Mutations in a minibinder modelled against a bacterial DUF2384 protein

The target is a bacterial protein containing a DUF2384 domain. Its site is a mainly helical surface with nonpolar and charged side chains, bordered by loops. The binder has 79 residues, with an N-terminal loop followed by two helices. Every structure and binding effect described here is predicted by computation, not measured.

Target sequence: MTVALEYPKGLYGPSPLVDLSDRTVRERLGPAAVKAFFRIMEAWGVRDEQARRLLGGMSNGAFYALKKQPERTLDEDRLRRVSLLVGIFKALNILYDEALADRWMQLPNRNRLFGGETPLDYLMSGGLPAFLTLRRLLDARRAG

Starting binder sequence: MARYRRLSDLTREEIKKVEEDVEKDMSDFFEEYREKKRKAGVSDEEIEEQIEQIRQLRMLFYLIELLFEAKKKRERRRR

Each variant is compared with the parent sequence, the best design up to that point. Mutations are always in the binder.

Phenylalanine in place of Leu7, glutamine in place of Arg58 and serine in place of Ala70 leave the predicted hold on the target tighter. In the loop, Phe7 keeps leucine's packing against target Lys90 and Asn93 and adds Leu11 and Phe89. On the second helix, Gln58 retains target Leu29 but gives up Ala32, while Ser70 makes no lasting contact. The ring's wider nonpolar reach may explain the gain, though no mutation is isolated. This variant becomes the parent sequence.

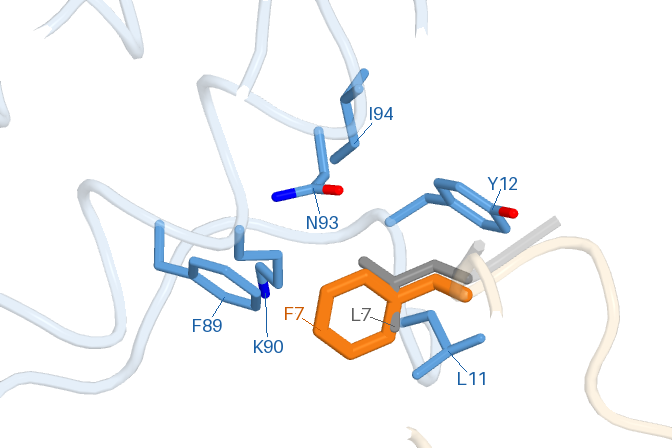
Phenylalanine in place of Leu7 near target Leu11, Phe89, Lys90 and Asn93, with the old side chain gray, the new one orange and target residues blue. Only one of the repeated predictions is pictured each time, with dashes for its possible hydrogen bonds; the discussion ignores those that don't recur across predictions.

With isoleucine in place of Phe7, tyrosine in place of Ile15 and Phe61, and leucine in place of Ile64, the binder is predicted to bind less tightly. Ile7 loses target Phe89 but gains other neighbours, and Tyr15 adds target Pro8. Tyr61 loses target Leu29 and Ala36, and Leu64 trades Ala36 for Ile40. A hydroxyl may fit poorly in the largely nonpolar patch around position 61.

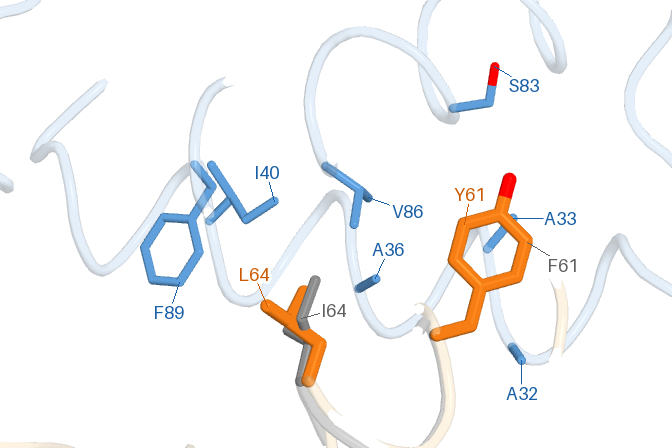
Tyrosine in place of Phe61 and leucine in place of Ile64, near target Ala32, Ala36, Ile40 and Val86.

Methionine in place of Phe7 and Phe29, with glutamine in place of Glu65, leaves predicted binding about as strong. Met7 loses target Phe89 but forms backbone hydrogen bonds to Tyr12 and Asn93, and Met29 loses target Thr24. Gln65 exchanges a salt bridge with target Arg39 for a hydrogen bond to the backbone of Lys35. These changes may offset one another.

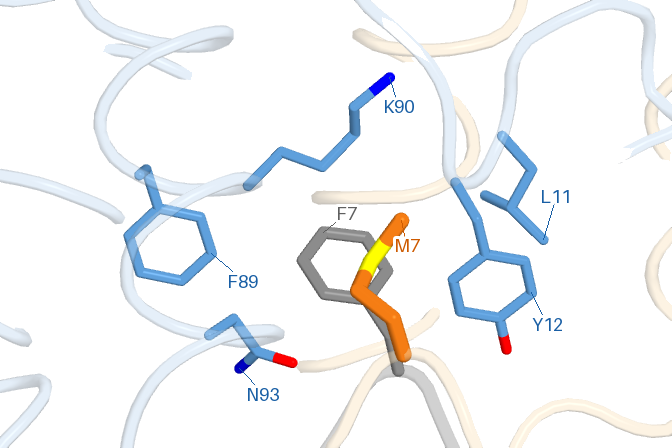
Methionine in place of Phe7, near target Leu11, Tyr12, Phe89 and Asn93.

Phenylalanine in place of Tyr4, arginine in place of Phe29 and Glu49, and leucine in place of Phe68 render the binder far less potent in predicted binding. The pose shifts, leaving Phe4, Leu68 and Arg49 without steady partners. Arg29 abandons target Thr24, Val25 and Arg28 for the stretch from Gly13 to Leu17. A positive charge plausibly sits badly beside target Arg28, where the phenyl ring had packed.

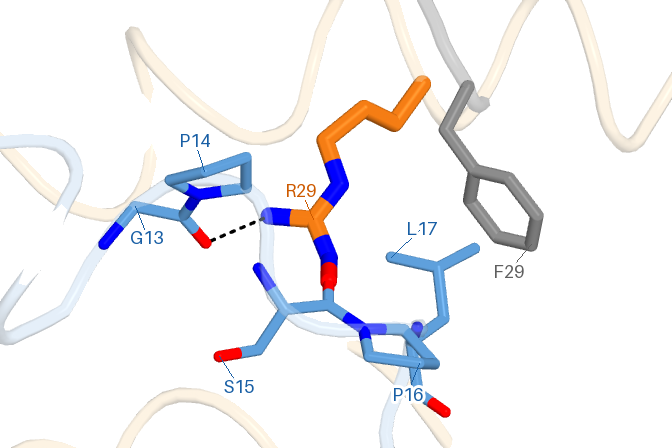
Arginine in place of Phe29, near target Gly13 to Leu17, with the parent binder overlaid on the variant's pose.

Glutamate in place of Leu10, arginine in place of Glu45 and tyrosine in place of Phe61 leave the modelled hold much looser. Tyr61 keeps all of phenylalanine's partners, and positions 10 and 45 make no steady contact before or after. Binder Tyr4, however, loses target Ala43, Phe89 and Asp102, while Arg6 pairs with target Glu98 and Asp102. Leu10 may help position this loop, an inference the contacts cannot confirm.

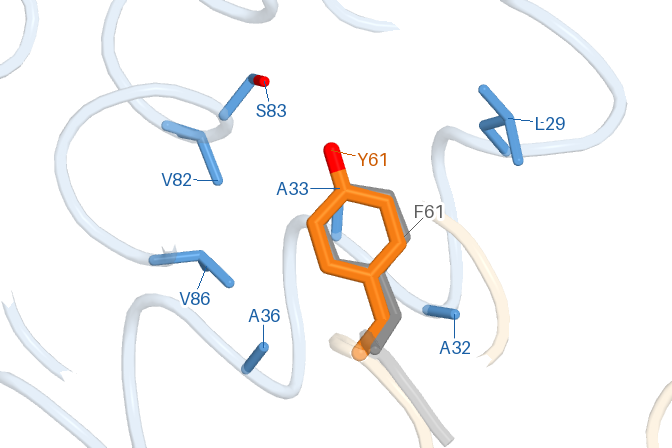
Tyrosine in place of Phe61, near target Leu29, Ala32, Ala36 and Val86.

The variant with tryptophan in place of Phe7, leucine in place of Ile15 and histidine in place of Tyr33 has a predicted grip much like the parent's. Trp7 keeps target Lys90 and adds Ile94 but loses Leu11 and Phe89. On the first helix, Leu15 moves from target Leu11 to Tyr7, and His33 lets go of target Val25. Position 7 seems to accommodate a bulkier ring.

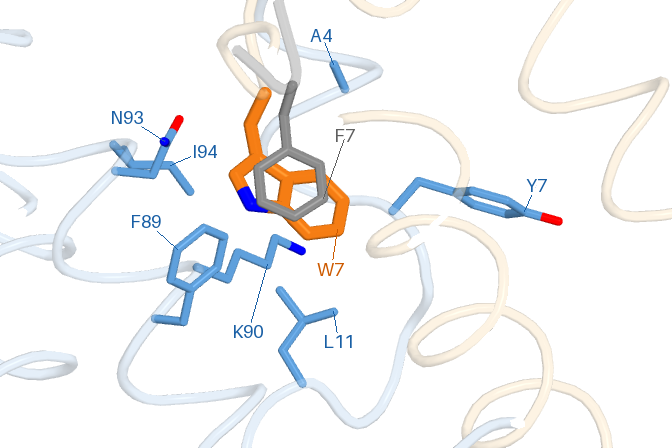
Tryptophan in place of Phe7, near target Phe89, Lys90, Asn93 and Ile94.

With lysine in place of Tyr33 and Gln56 and arginine in place of Phe61, the binder is expected to bind far less tightly. Lys33 forms a salt bridge with target Asp22 as binder Lys36 loses its own, and Lys56 stays against target Pro16. Arg61 hydrogen-bonds to target Ser83 and the Leu29 backbone but loses Val86. Those bonds probably cannot repay the cost of placing a charge among nonpolar residues.

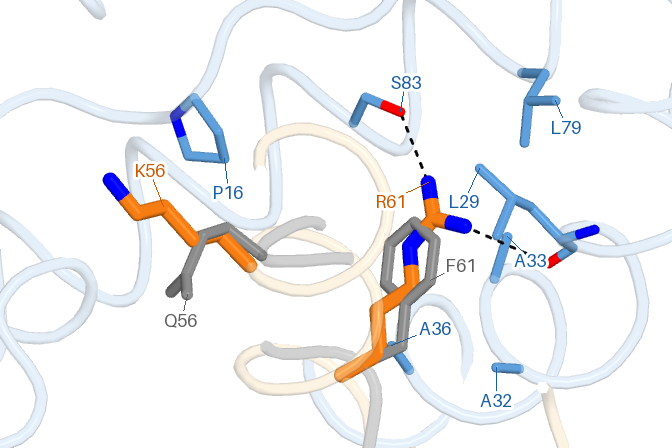
Arginine in place of Phe61 and lysine in place of Gln56, near target Pro16, Leu29, Ala32 and Ser83.

Tyrosine in place of Phe7, glutamine in place of Glu49 and aspartate in place of Glu65 render the binder neither more nor less potent in predicted binding. Tyr7 keeps the parent's packing except for target Leu11, and Gln49 stays clear of the target. Asp65 forms salt bridges with target Lys35 and Arg39, suggesting that the shorter acid also serves this basic edge.

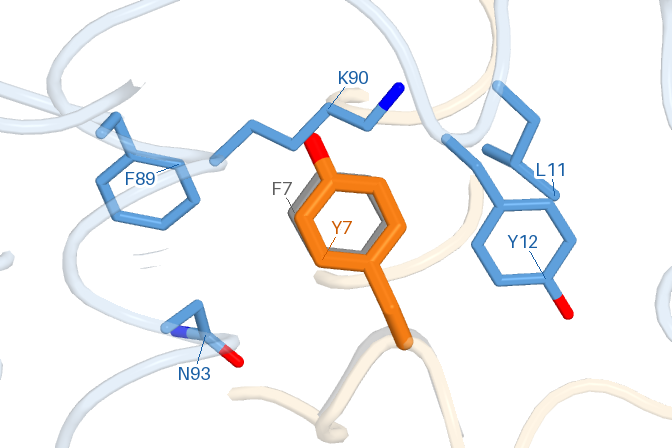
Tyrosine in place of Phe7, near target Leu11, Phe89, Lys90 and Asn93.

Glutamate in place of Arg3, leucine in place of Phe29 and methionine in place of Gln58 leave the computed hold about as it was. Glu3 forfeits a salt bridge with target Glu42. Leu29 preserves the ring's contacts with target Thr24, Val25 and Arg28, so aromaticity seems unnecessary there. Met58 extends from target Leu29 to Arg28 and Ala32.

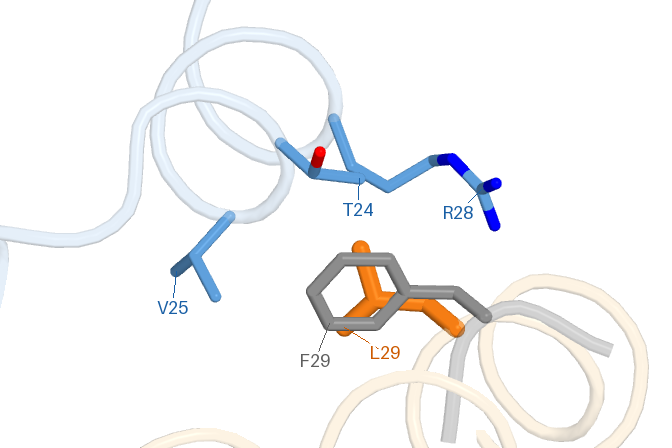
Leucine in place of Phe29, near target Thr24, Val25 and Arg28.

The variant with tryptophan in place of Arg3, isoleucine in place of Leu10 and aspartate in place of Glu45 has a far looser predicted grip. The binder adopts a different pose, with Trp3 against target Lys90 and no salt bridge to Glu42. Ile10 and Asp45 make no steady contact. Since Glu3 also lacks that bridge, tryptophan's bulk or the change at Leu10 is a likelier cause.

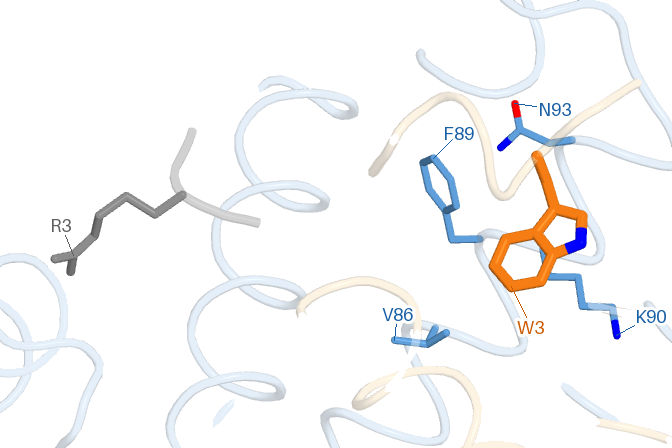
Tryptophan in place of Arg3, near target Phe89, Lys90 and Asn93, with the parent binder overlaid on the variant's pose.

With arginine in place of Glu49, phenylalanine in place of Tyr62 and leucine in place of Glu75, the binder is predicted to bind about as tightly. Phe62 rests on target Ala32 as tyrosine does, suggesting that the hydroxyl contributes little. The other mutated residues remain out of steady contact.

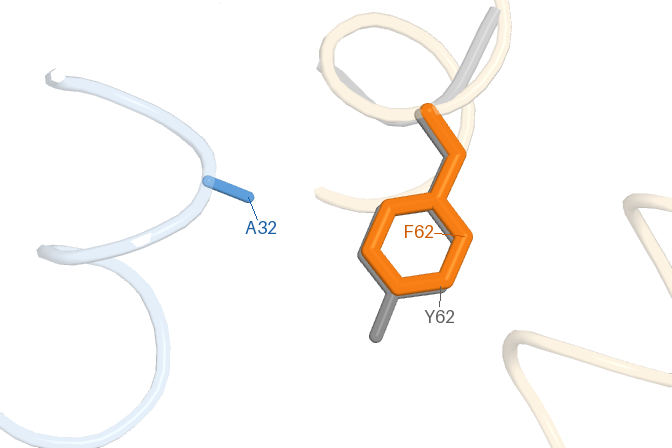
Phenylalanine in place of Tyr62, beside target Ala32.

Leucine in place of Ser8, tyrosine in place of Leu67 and isoleucine in place of Phe68 sharply reduce predicted binding potency. Leu8 loses a glancing contact with target Tyr12. Tyr67 keeps target Phe89 and hydrogen-bonds to Asn93, while Ile68 trades target Glu42 for Phe89. The pose shifts and binder Tyr4 loses target Ala43, Phe89 and Asp102, perhaps because the altered helix competes for its space.

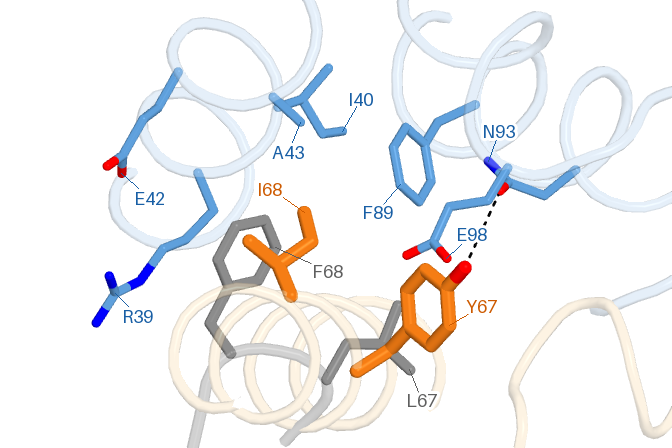
Isoleucine in place of Phe68 and tyrosine in place of Leu67, near target Arg39, Glu42, Phe89 and Asn93.

Tyrosine in place of Arg3 and Met26, glutamine in place of Glu49 and arginine in place of Gln58 leave the modelled hold looser. Tyr3 loses target Glu42 and only grazes Glu98, Tyr26 adds target Leu29 to its contact with Arg28, and Gln49 has no partner. Arg58 regains target Ala32 as binder Tyr62 loses it. Restoring a positive charge in the vicinity of target Arg28 may be unfavorable.

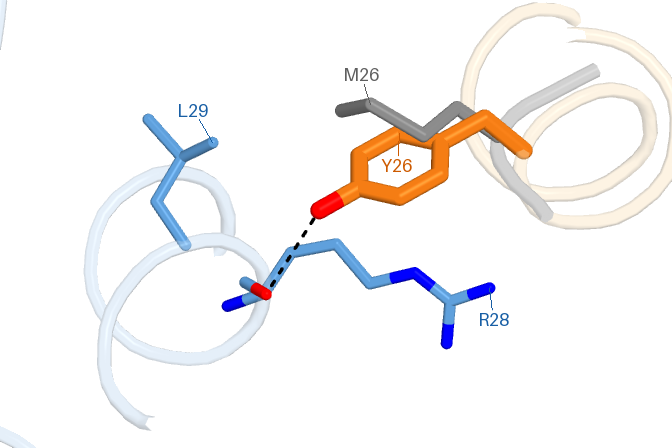
Tyrosine in place of Met26, beside target Arg28 and Leu29.

The variant with valine in place of Ile54, tryptophan in place of Gln58, methionine in place of Tyr62 and tyrosine in place of Leu63 has an essentially unchanged predicted grip. Val54 loses target Val25, and Met62 only brushes target Ala32. Trp58 spreads over target Arg28, Leu29 and Ala32, and Tyr63 settles against target Leu11. The larger residues may compensate for the smaller ones.

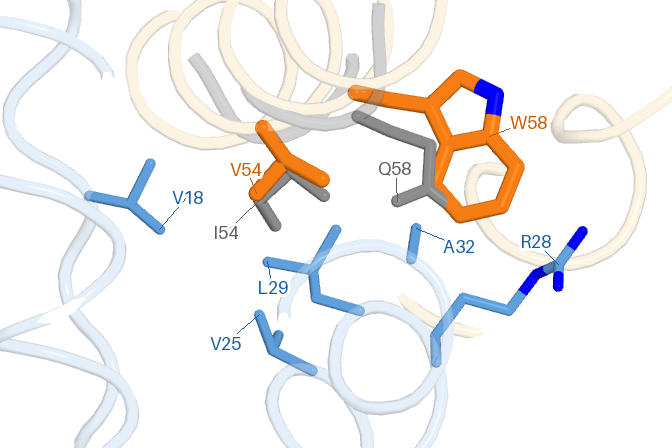
Tryptophan in place of Gln58 and valine in place of Ile54, near target Val25, Arg28, Leu29 and Ala32.

With glutamine in place of Arg6, asparagine in place of Leu10, arginine in place of Glu49 and proline in place of Leu67, the binder is expected to bind much less tightly. The pose shifts, and none of these residues holds a steady contact. Gln6 loses arginine's hydrogen bonds to the backbone of target Asn93 and Tyr96, Pro67 loses target Phe89, and binder Tyr4 is dislodged. Proline probably also distorts the second helix.

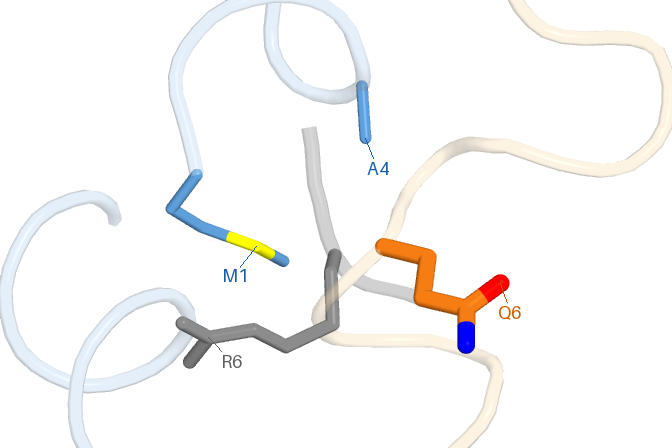
Glutamine in place of Arg6, with target Met1 and Ala4 and the parent binder overlaid on the variant's pose.

Arginine in place of Ala2 and Glu65, histidine in place of Arg6 and isoleucine in place of Tyr33 render the binder less potent in predicted binding. Arg2 gains a salt bridge with target Asp102. His6 preserves the hydrogen bonds to the target backbone but loses Asp97, and Ile33 loses target Val25. Arg65 replaces the salt bridge to target Arg39 with a meeting of like charges, a plausible penalty.

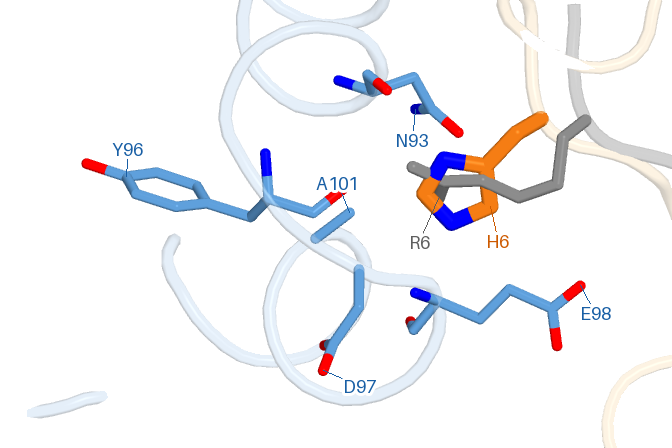
Histidine in place of Arg6, near target Asn93, Tyr96, Asp97 and Glu98.

Arginine in place of Glu49 and methionine in place of Gln58 and Phe61 leave the computed hold roughly level. Arg49 makes no steady contact, and Met58 adds target Ala32. Met61 reproduces the ring's packing on target Leu29, Ala32, Ala33, Ala36 and Val86, suggesting that nonpolar character matters more here than aromaticity.

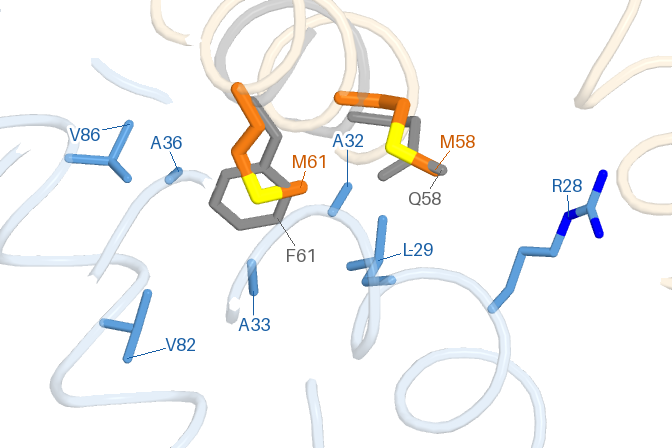
Methionine in place of Phe61 and Gln58, near target Leu29, Ala32, Ala36 and Val86.

The variant with serine in place of Ala2, arginine in place of Glu49, tyrosine in place of Leu66 and glutamate in place of Arg74 has a tighter predicted grip. Ser2 still packs against target Glu98 but loses a backbone hydrogen bond, and the other mutated residues have no steady partners. Binder Glu69 gains a salt bridge with target Arg39, although Lys72 brings a like charge nearby. The contacts do not clearly explain the gain. This variant becomes the parent sequence.

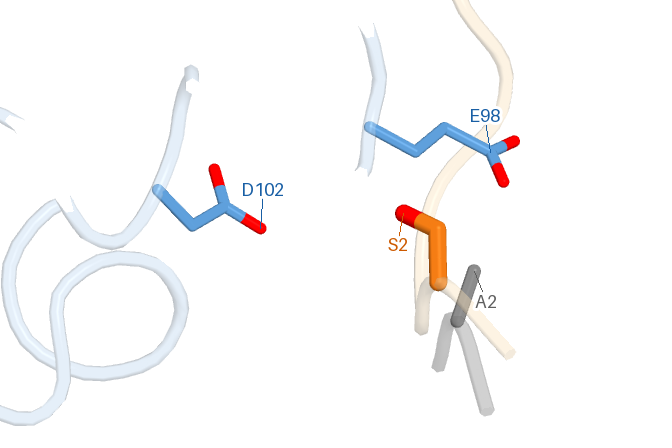
Serine in place of Ala2, near target Glu98 and Asp102.

With phenylalanine in place of Tyr4 and Leu60, methionine in place of Phe7 and valine in place of Ile64, the binder is predicted to bind about as tightly. Phe4 loses hydrogen bonds to target Asn93 and Asp102 but stays on Ala43 and Phe89, so the hydroxyl seems dispensable in this setting. Met7 leaves target Phe89 and reaches Leu11, Tyr12 and Ile94. Phe60 trades target Val86 for Leu11, Ser15 and Pro16, and Val64 adds target Ile40.

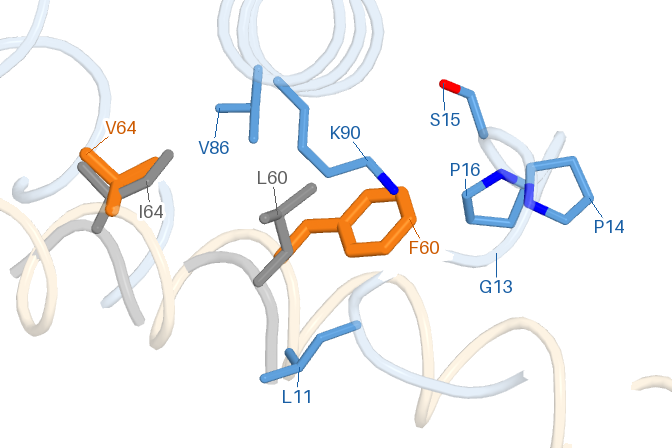
Phenylalanine in place of Leu60 and valine in place of Ile64, near target Leu11, Pro16, Val86 and Lys90.

The best design therefore carries Ser2, Phe7, Arg49, Gln58, Tyr66, Ser70 and Glu74. It is predicted to bind far better than the starting binder, with a confidently modelled interface.

Final binder sequence: MSRYRRFSDLTREEIKKVEEDVEKDMSDFFEEYREKKRKAGVSDEEIERQIEQIRQLQMLFYLIEYLFESKKKEERRRR

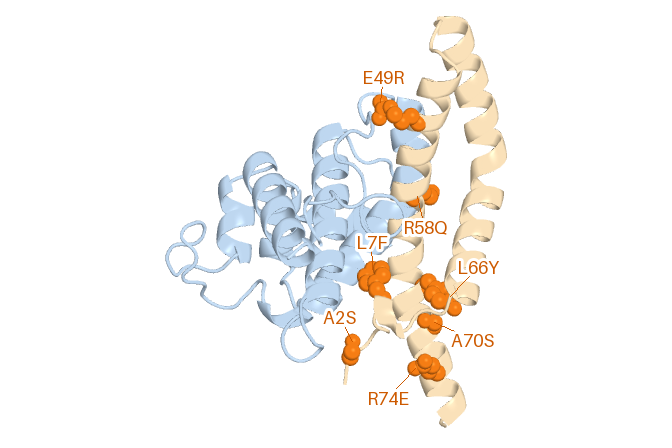
The final complex, with the target pale blue, the binder pale orange and side chains that differ from the start as orange spheres.

The predictions favor a nonpolar face on the second helix, with binder Leu57, Leu60, Phe61 and Ile64 covering target Val18, Ala32, Ala36, Val86 and Phe89. Position 61 accepts phenylalanine or methionine, whereas variants with tyrosine or arginine there fare worse. In the loop, they favor an aromatic residue at position 4 against target Ala43 and Phe89, Arg6 against the backbone of target Asn93 and Tyr96, and an aromatic residue or methionine at position 7. Binder position 29 suits a nonpolar side chain against target Val25 and Arg28, and position 65 an acid or neutral amide near target Arg39.

The predictions argue against arginine at binder positions 29, 58, 61 and 65, and against bulky rings at position 3. Every variant that replaces binder Leu10, Glu45, Leu67 or Phe68 is predicted to bind far more weakly, although Leu10 and Glu45 make no steady target contact. Because the mutations come in groups, these preferences remain inferences.